# A small helical binder against an LprI-like domain

A phenylalanine on one of the target's helices offered a binder an aromatic ring to close around, with a methionine one turn along and charged side chains on its flanks. The target was a lysozyme inhibitor LprI N-terminal domain-containing protein from Burkholderiaceae, and the binder was a 65-residue miniprotein. All structures and binding effects here came from a computer model's assessment of the interface, not from experiment.

Target sequence: MNRRDTGFTEEPKPGAGRARRTARTALACCWAMLAFVPGAPRAQRAEWLDSRVTQATIVDTICMPGYVDRVLPSFEIQMRQKERLLKQRSIDASFASEYALDHRMPVLLGGSPNSPANLDLRRWEGREGQRRKERLAVYLKRCVCTGDITLKDAQSAMAGDWPNRYPNLSSMSCSGF

Starting binder: MEEFDEELIEFLELLLKLYKGNPRLRKRLEEAIRKHPEEARKAMKKYRKSGKDFYISFFVDWYFY

Folding the sequences together gives this model.
């Protein structure tokens, strides 16, 4: 409960979204409400994705056996990618094995195999760790390739709050995404 | 020791030293190197130039995970 916001506080801290009085007064202008959401930069970003992977192309891309191995850059390039990220994060090389070279959107789900925007470091272990992320990605990819969910649904699930939303992968069904 | 040349044997021994000579790991490391000898050589080349264990440990992380 917030005593300082009880009375007329609703007016004076006009964040743009707090123009509630303005929004009501400008009812004629509130049509923007229906299209209020700018192109949702929400859960996933175009710069994370491989444009070759779409719902129409999954049968020839992520749903083909061996797809990830074919599109990942060479071992040496991946090594340099991880080394660069460790340096950028000021992580000493002695700790390198604690981190995975992570794709923000997994390649299994149509993430770019080599775009710098899709690369990150993630600890292997833990609730938000790479091991759990990879298990989820495999499960989601299976659900996409069986037709139980769309590619977009799988990508949204991975980009969202998966550590909290999917705490027990062994009890999941494809319909729960 | 088996079908590895001197470079791959050295690579294996460096990995075993790095991971404290875990006997269960030896056979798995040998299989990894046998399957990916060129990647092992690339890692070894980088290791020789820098002395950084990162390059040889990356091979393990890359193969197993």
């Amino acid at each position: 409960m917030n005593r300082r916001d009880t009375g007329f506080t609703e007016e004076p801290k006009p964040g743009a979204g707090r123009a509630r009085r303005t929004a009501r007064t400008a009812l004629a202008c509130c049509w923007a409400m229906l299209a209020f959401v700018p192109g949702a930069p929400r859960a996933q970003r175009a710069e994370w994705l491989d444009s070759r992977v779409t719902q129409a192309t999954i049968v020839d891309t992520i749903c083909m056996p061996g797809y990830v191995d074919r599109v990942l850059p060479s071992f040496e390039i991946q090594m340099r990618q991880k080394e660069r990220l460790l340096k950028q994060r000021s992580i000493d090389a002695s700790f390198a094995s604690e981190y995975a070279l992570d794709h923000r959107m997994p390649v299994l789900l149509g993430g770019s195999p080599n775009s710098p925007a899709n690369l990150d470091l993630r600890r292997w272990e833990g609730r938000e760790g790479q091991r759990r992320k990879e298990r989820l990605a495999v499960y989601l990819k299976r659900c996409v390739c069986t037709g139980d969910i769309t590619l977009k649904d799988a990508q949204s699930a991975m980009a969202g709050d998966w550590p909290n939303r999917y705490p027990n992968l062994s009890s999941m069904s494809c319909s729960g995404f | 020791m088996e079908e590895f040349d001197e470079e791959l044997i050295e690579f294996l021994e460096l990995l075993l030293k790095l991971y404290k000579g875990n006997p269960r790991l030896r056979k798995r490391l040998e299989e990894a190197i046998r399957k990916h000898p060129e990647e092992a050589r690339k890692a070894m080349k980088k290791y020789r130039k820098s002395g950084k264990d990162f390059y040889i440990s990356f091979f393990v992380d890359w193969y197993f995970y």

That ring was the target's Phe75, initially surrounded by the binder's Glu39, Lys42, Ala43, Phe58, Phe59 and Trp62. At each step, a script made substitutions in the running best, and the variant was compared with it.

## The fourth helix and its neighbours

Step 1 changed the binder's phenylalanine 54 to serine and tyrosine 55 to asparagine, and was predicted to diminish binding sharply. Phe54 had lain against the target's Met79, Lys82, Glu83, Leu86 and Ala96, while Tyr55 touched Met79 and hydrogen-bonded to Glu83. The model could not place the variant reliably, perhaps because small polar side chains left this patch uncovered. The starting design remained the running best.

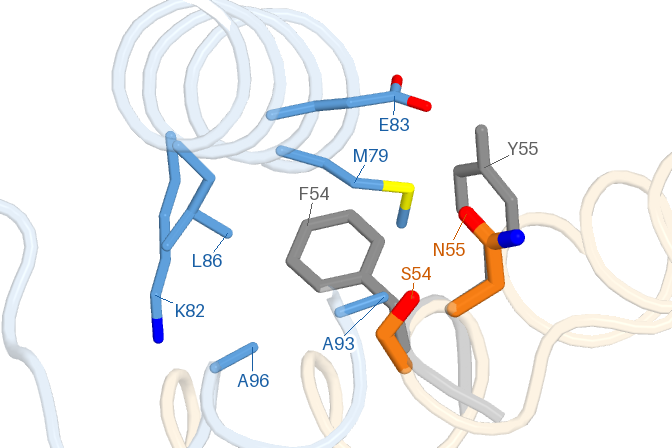
Phenylalanine 54 to serine and tyrosine 55 to asparagine, laid onto the earlier pose near Met79, Glu83 and Leu86, with old side chains gray, new ones orange and target residues blue. Only one of the repeated predictions is pictured each time, with dashes for its possible hydrogen bonds; the description keeps to bonds found in a majority of the models.

In step 2, aspartate 61 to glutamate made the design more likely to bind, by the model. Glu61 preserved the salt bridge to the target's Lys82, and also reached Trp124 and hydrogen-bonded to the backbone of Leu101. The binder shifted, bringing its Lys46 against the target's Met79. An extra methylene apparently gave the same charge a more useful reach, and this variant became the running best.

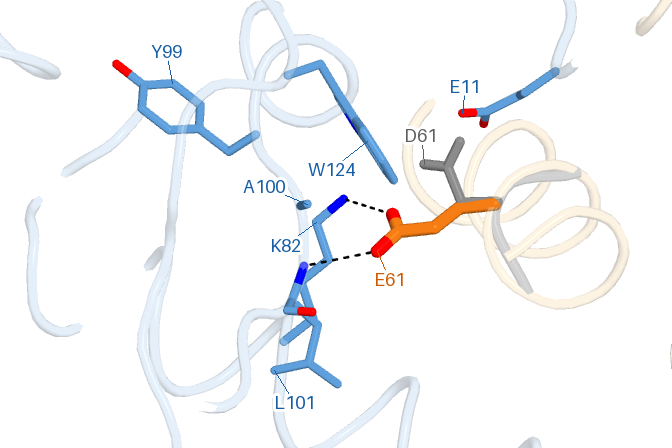
Aspartate 61 to glutamate near the target's Lys82, Leu101 and Trp124, with the old binder laid onto the new pose.

Step 3, lysine 42 to isoleucine with serine 57 to leucine, was predicted to boost binding. Lys42 had formed a salt bridge with the target's Glu76; Ile42 instead rested against both Glu76 and Phe75, and the binder's Lys46 took over the bridge. Leu57, like the serine, only grazed the target's Ser97. Greasier cover for Phe75 was a plausible explanation, though neither substitution was tested alone. Both were carried forward.

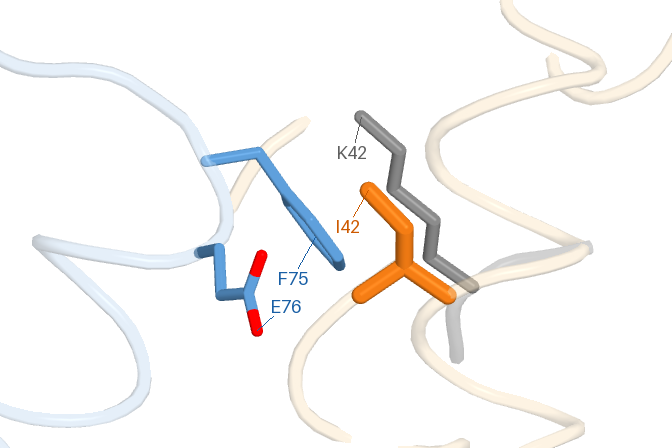
Lysine 42 to isoleucine beside the target's Phe75 and Glu76.

## The binder's tail and the target's N-terminal loop

Step 4 combined arginine 28 to lysine, lysine 46 to glutamate, lysine 52 to serine and tyrosine 65 to arginine, a set predicted to be helpful. Lys28 met the target's Phe8, where the arginine had made no lasting contact, and Ser52 brushed Ala93. Glu46 traded the bridge with Glu76 for one with Arg80, although it sat near Glu76's like charge. Tyr65 had touched the target's Trp124 and hydrogen-bonded to Arg131; Arg65 stayed against Trp124, paired with Glu134 and bonded to the Leu101 backbone, which Glu61 released.

The binder also shifted to engage the target's N-terminal loop: its Tyr19 met Phe8 and Pro12, and its Leu18 formed a backbone hydrogen bond with Lys13. No single substitution could claim the gain, and all four entered the running best.

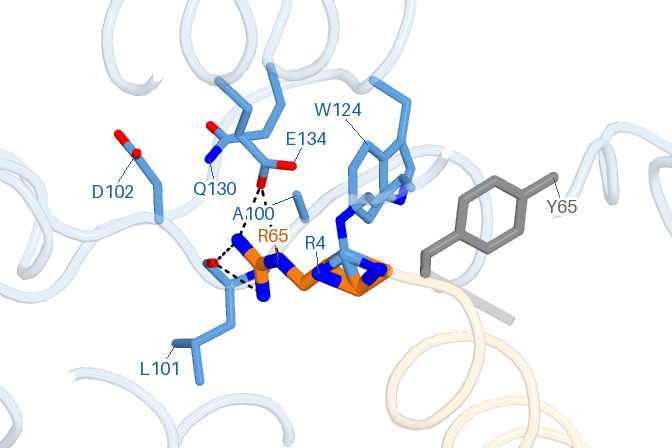
Tyrosine 65 to arginine near the target's Leu101, Trp124 and Glu134.

After step 5, tyrosine 19 to methionine and arginine 65 to aspartate, the design was far less likely to bind, by the model. No dependable pose emerged. Tyr19 had spread along the target's Phe8, Glu10, Glu11 and Pro12, a surface methionine might cover poorly, and aspartate put a negative charge where Arg65 had paired with Glu134. The variant was discarded.

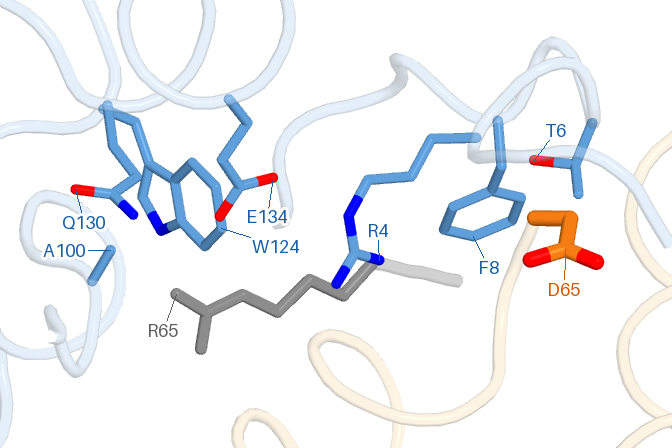
Arginine 65 to aspartate, laid onto the earlier pose near the target's Trp124 and Glu134.

## Around Phe75 and Met79

Step 6 brought asparagine 22 to glutamine, phenylalanine 58 to methionine, phenylalanine 59 to leucine and valine 60 to alanine, together predicted to be very harmful. Asn22 had only skimmed the target's Glu10, but Phe58 had covered Phe75, Gln78, Met79 and Lys82, Phe59 had touched Phe75, and Val60 had met Phe8. The model found no convincing arrangement, suggesting that hydrophobicity without the original size and shape was insufficient. None was kept.

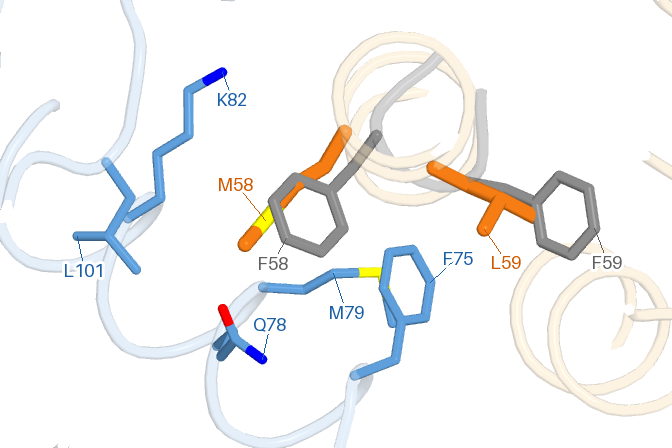
Phenylalanine 58 to methionine and phenylalanine 59 to leucine near the target's Phe75, Gln78 and Met79.

Glutamate 39 to arginine and leucine 57 to threonine, in step 7, were predicted to diminish binding. Arg39 touched the target's Phe75 as the glutamate had, but the shorter Thr57 lost the hold that Leu57 by then had on Pro12. The binder's Tyr19 also left Phe8, and its Ala43 left Phe75. Thinner nonpolar contact may have been the cost, and the running best stood.

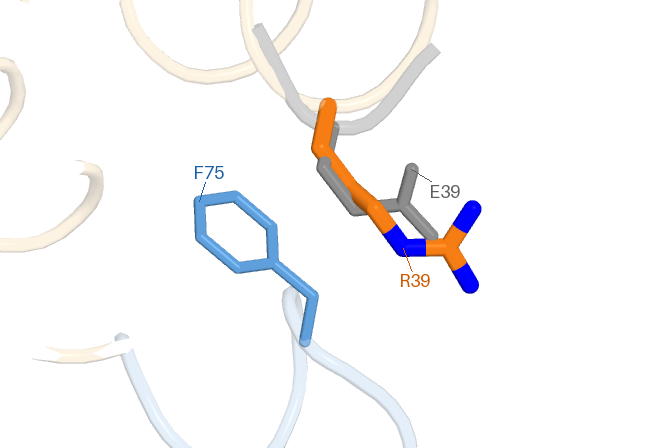
Glutamate 39 to arginine beside the target's Phe75.

In step 8, tyrosine 19 to methionine, phenylalanine 54 to leucine, glutamate 61 to tyrosine and arginine 65 to isoleucine were predicted to diminish binding severely. The variant had no trustworthy placement and was dropped. It lacked the rings that had faced the target's N-terminal loop and Met79, and the charges that had paired with Lys82 and Glu134, so blame could not be apportioned.

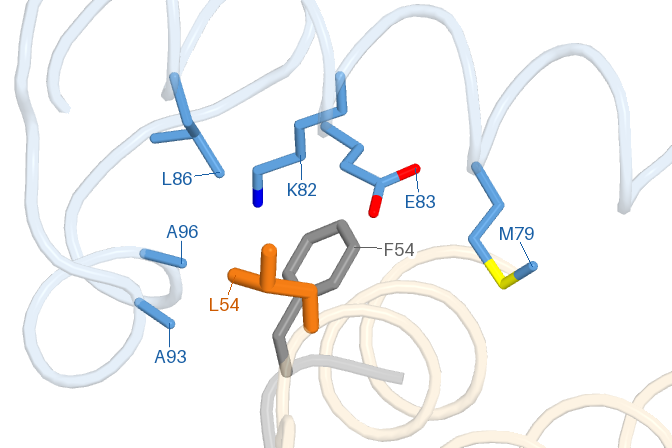
Phenylalanine 54 to leucine, laid onto the earlier pose near the target's Met79, Leu86 and Ala96.

## The second helix and Phe8

Step 9, lysine 28 to tyrosine, was predicted to be harmless but no improvement. The side chain exchanged the target's Phe8 for Met1, and the binder's Leu18 and Lys20 let go of Lys13. Those contacts seemed dispensable here, and the running best retained lysine.

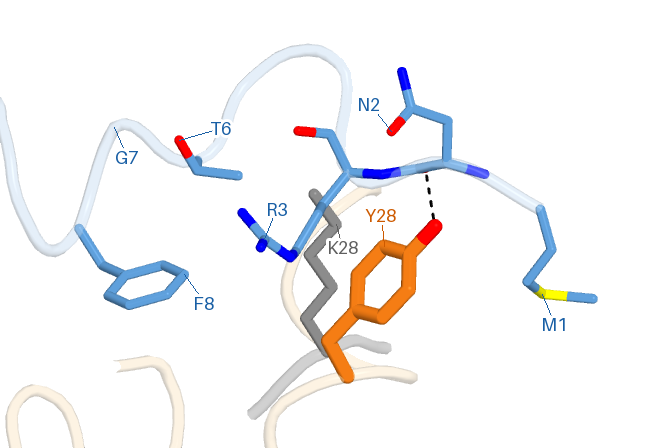
Lysine 28 to tyrosine near the target's Met1 and Phe8.

With lysine 28 to leucine and glutamate 39 to proline, step 10 left the design about as likely to bind, by the model. Leu28 made no lasting contact, while Pro39 still touched the target's Phe75. Position 28 therefore appeared not to need its contact with Phe8, nor position 39 its charge. Neither substitution was adopted.

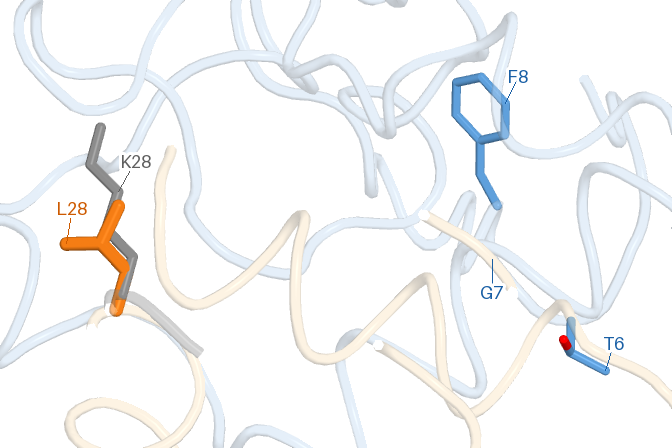
Lysine 28 to leucine near the target's Phe8.

## Across the third and fourth helices

Step 11 paired glutamate 46 to arginine with phenylalanine 58 to glutamate, and the design became much less likely to bind, by the model. The binder adopted a different pose, with Arg46 bridging to the target's Asp69 instead of Arg80, and Glu58 to Lys141. Burying a carboxylate against Phe75 and Met79 would probably have been costly, and new salt bridges elsewhere did not compensate. The pair was rejected.

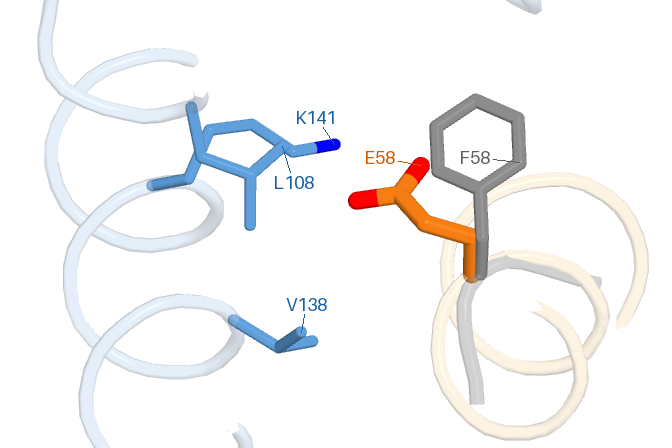
Phenylalanine 58 to glutamate near the target's Leu108, Val138 and Lys141, with the old binder laid onto the new pose.

Leucine 57 to isoleucine and phenylalanine 64 to isoleucine made up step 12, predicted to be strongly harmful. Residue 57 moved from the target's Pro12 to Ser97, and residue 64 lost Phe8. As the binder shifted, its Leu18 and Tyr19 lost contacts with the same loop. Although its Trp62 gained Gln78 and its Tyr63 gained Phe75, loosening the loop seemed to matter more. The running best was unchanged.

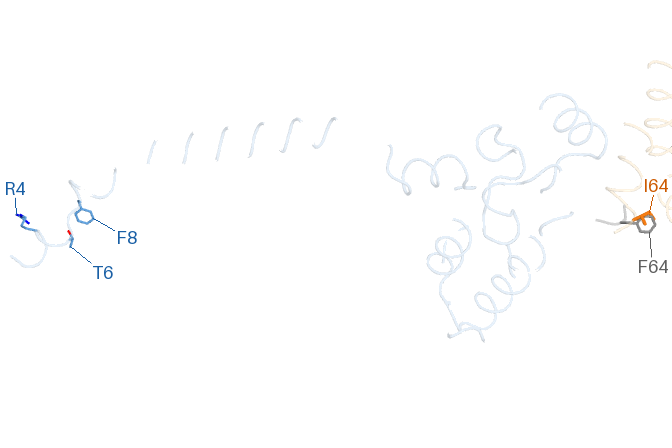
Phenylalanine 64 to isoleucine near the target's Arg4, Thr6 and Phe8.

For step 13, isoleucine 42 to histidine and arginine 65 to glutamate, the model predicted greatly diminished binding. It could not settle on a pose. Histidine brought polarity to the contact with the target's Phe75, and glutamate, like aspartate earlier, might have been repelled by Glu134. Both were set aside.

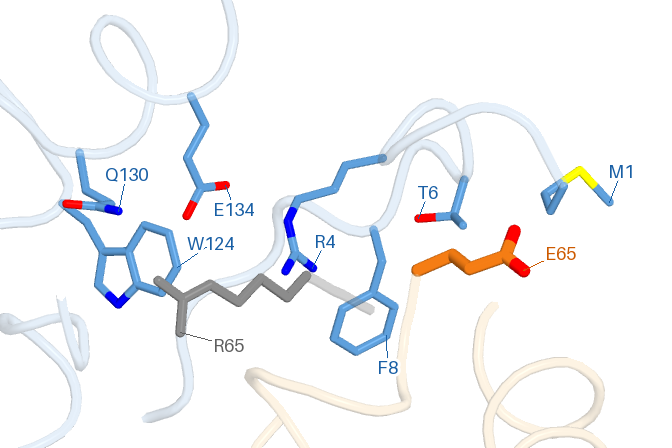
Arginine 65 to glutamate, laid onto the earlier pose near the target's Trp124 and Glu134.

Step 14 changed isoleucine 42 to arginine, tyrosine 55 to threonine, leucine 57 to isoleucine and phenylalanine 58 to leucine, leaving the design far less likely to bind, by the model. Its position on the target was uncertain. The original side chains had covered the target's Phe75, Met79, Glu83 and Pro12, so the losses may have accumulated. Nothing was carried forward.

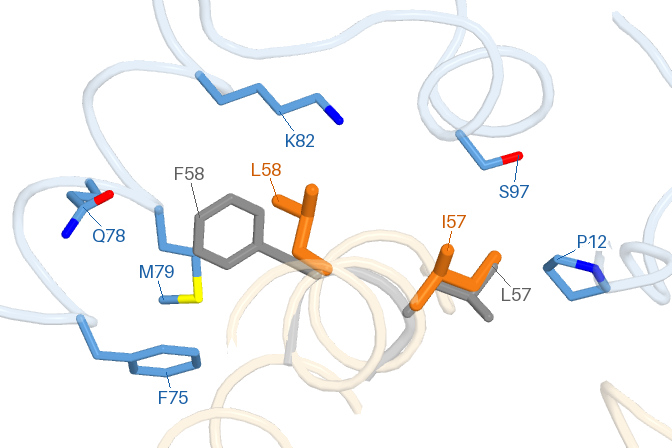
Phenylalanine 58 to leucine and leucine 57 to isoleucine, laid onto the earlier pose near the target's Pro12, Phe75 and Met79.

## The charged rim of the site

Tyrosine 55 to phenylalanine, step 15, was predicted to leave binding essentially unchanged. The ring still lay against the target's Met79 and Glu83, but the hydrogen bond to Glu83 disappeared, as did the contact between the binder's Lys28 and Phe8. The hydroxyl apparently added little. Tyrosine stayed in the running best.

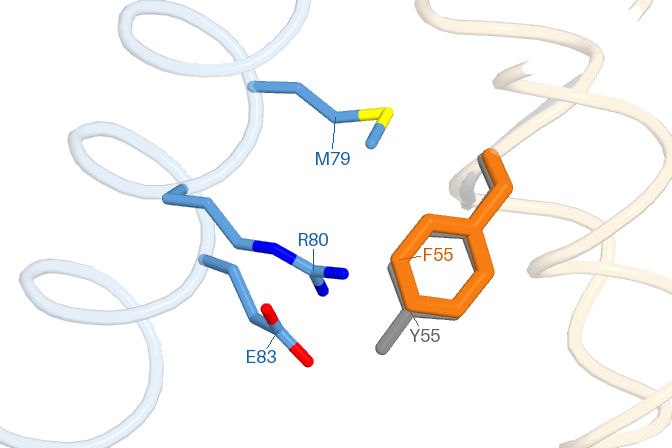
Tyrosine 55 to phenylalanine beside the target's Met79 and Glu83.

In step 16, glutamate 46 to isoleucine and phenylalanine 64 to valine were predicted to be highly harmful. Ile46 touched the target's Arg80 but could not form the salt bridge, and Val64 lost Phe8. Much as in step 12, the binder gained contacts at Phe75 and Gln78 while losing others at Phe8 and Lys13, which cast suspicion on their shared loss of Phe64. The variant was not kept.

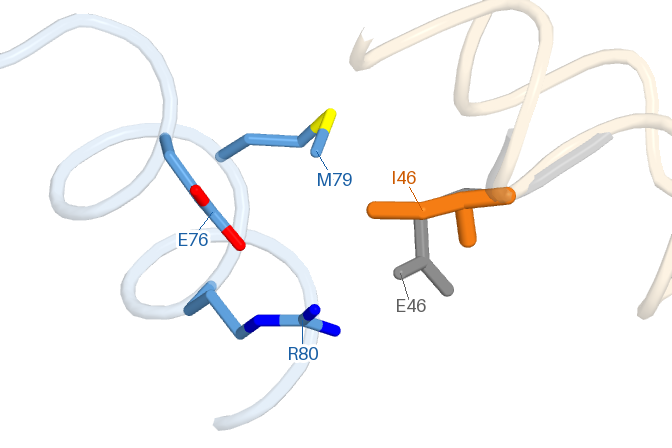
Glutamate 46 to isoleucine near the target's Glu76 and Arg80.

Step 17, glutamate 61 to lysine with phenylalanine 64 to aspartate, was predicted to diminish binding. Lys61 gave up the target's Lys82 and Trp124 and sat near the like charge of Arg131. Asp64 lost Phe8, as did the binder's Tyr19, and its Arg65 released Leu101 and Trp124. Repulsion and lost packing probably both contributed, though the contacts did not explain why this fall was milder than in steps 12 and 16. The running best held.

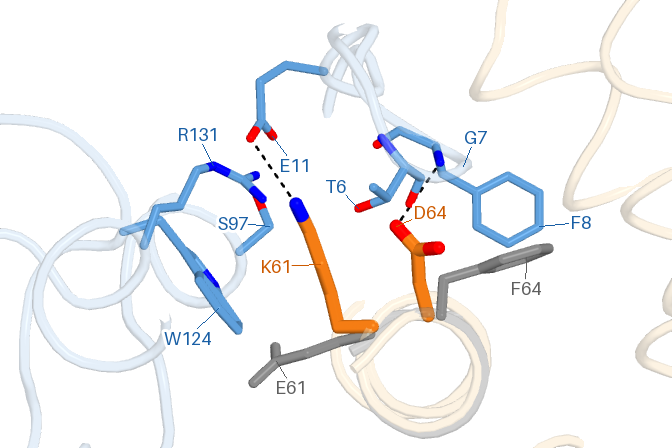
Glutamate 61 to lysine and phenylalanine 64 to aspartate near the target's Phe8, Trp124 and Arg131.

## The whole interface

The best design overall came from step 4 and carried the substitutions of steps 2, 3 and 4. By the model, it was far more likely to bind than the start, and its interface was predicted with confidence.

Final binder: MEEFDEELIEFLELLLKLYKGNPRLRKKLEEAIRKHPEEARIAMKEYRKSGSDFYILFFVEWYFR

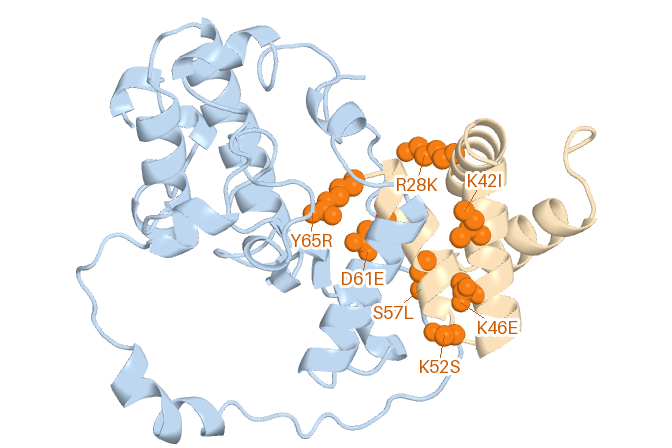
The final complex, with the target pale blue, the binder pale orange and side chains differing from the start as orange spheres.

The predictions favored a broad hydrophobic face over the target's Phe75 and Met79, built from aromatic rings at binder positions 54, 55, 58 and 59, with isoleucine at 42. They also favored holding the target's Phe8 and Pro12 with the binder's Tyr19, Leu57 and Phe64. Around these patches, the preferred charges were complementary: glutamate at 46 for the target's Arg80, glutamate rather than aspartate at 61 for Lys82, and arginine at 65 for Glu134. Position 28, the charge at 39 and the hydroxyl at 55 appeared more forgiving.

Most of these preferences were inferred from grouped substitutions. With that caution, the predictions argued against replacing the interface rings with aliphatic or small polar side chains, putting a charge at 58, or reversing the charges at 46, 61 and 65.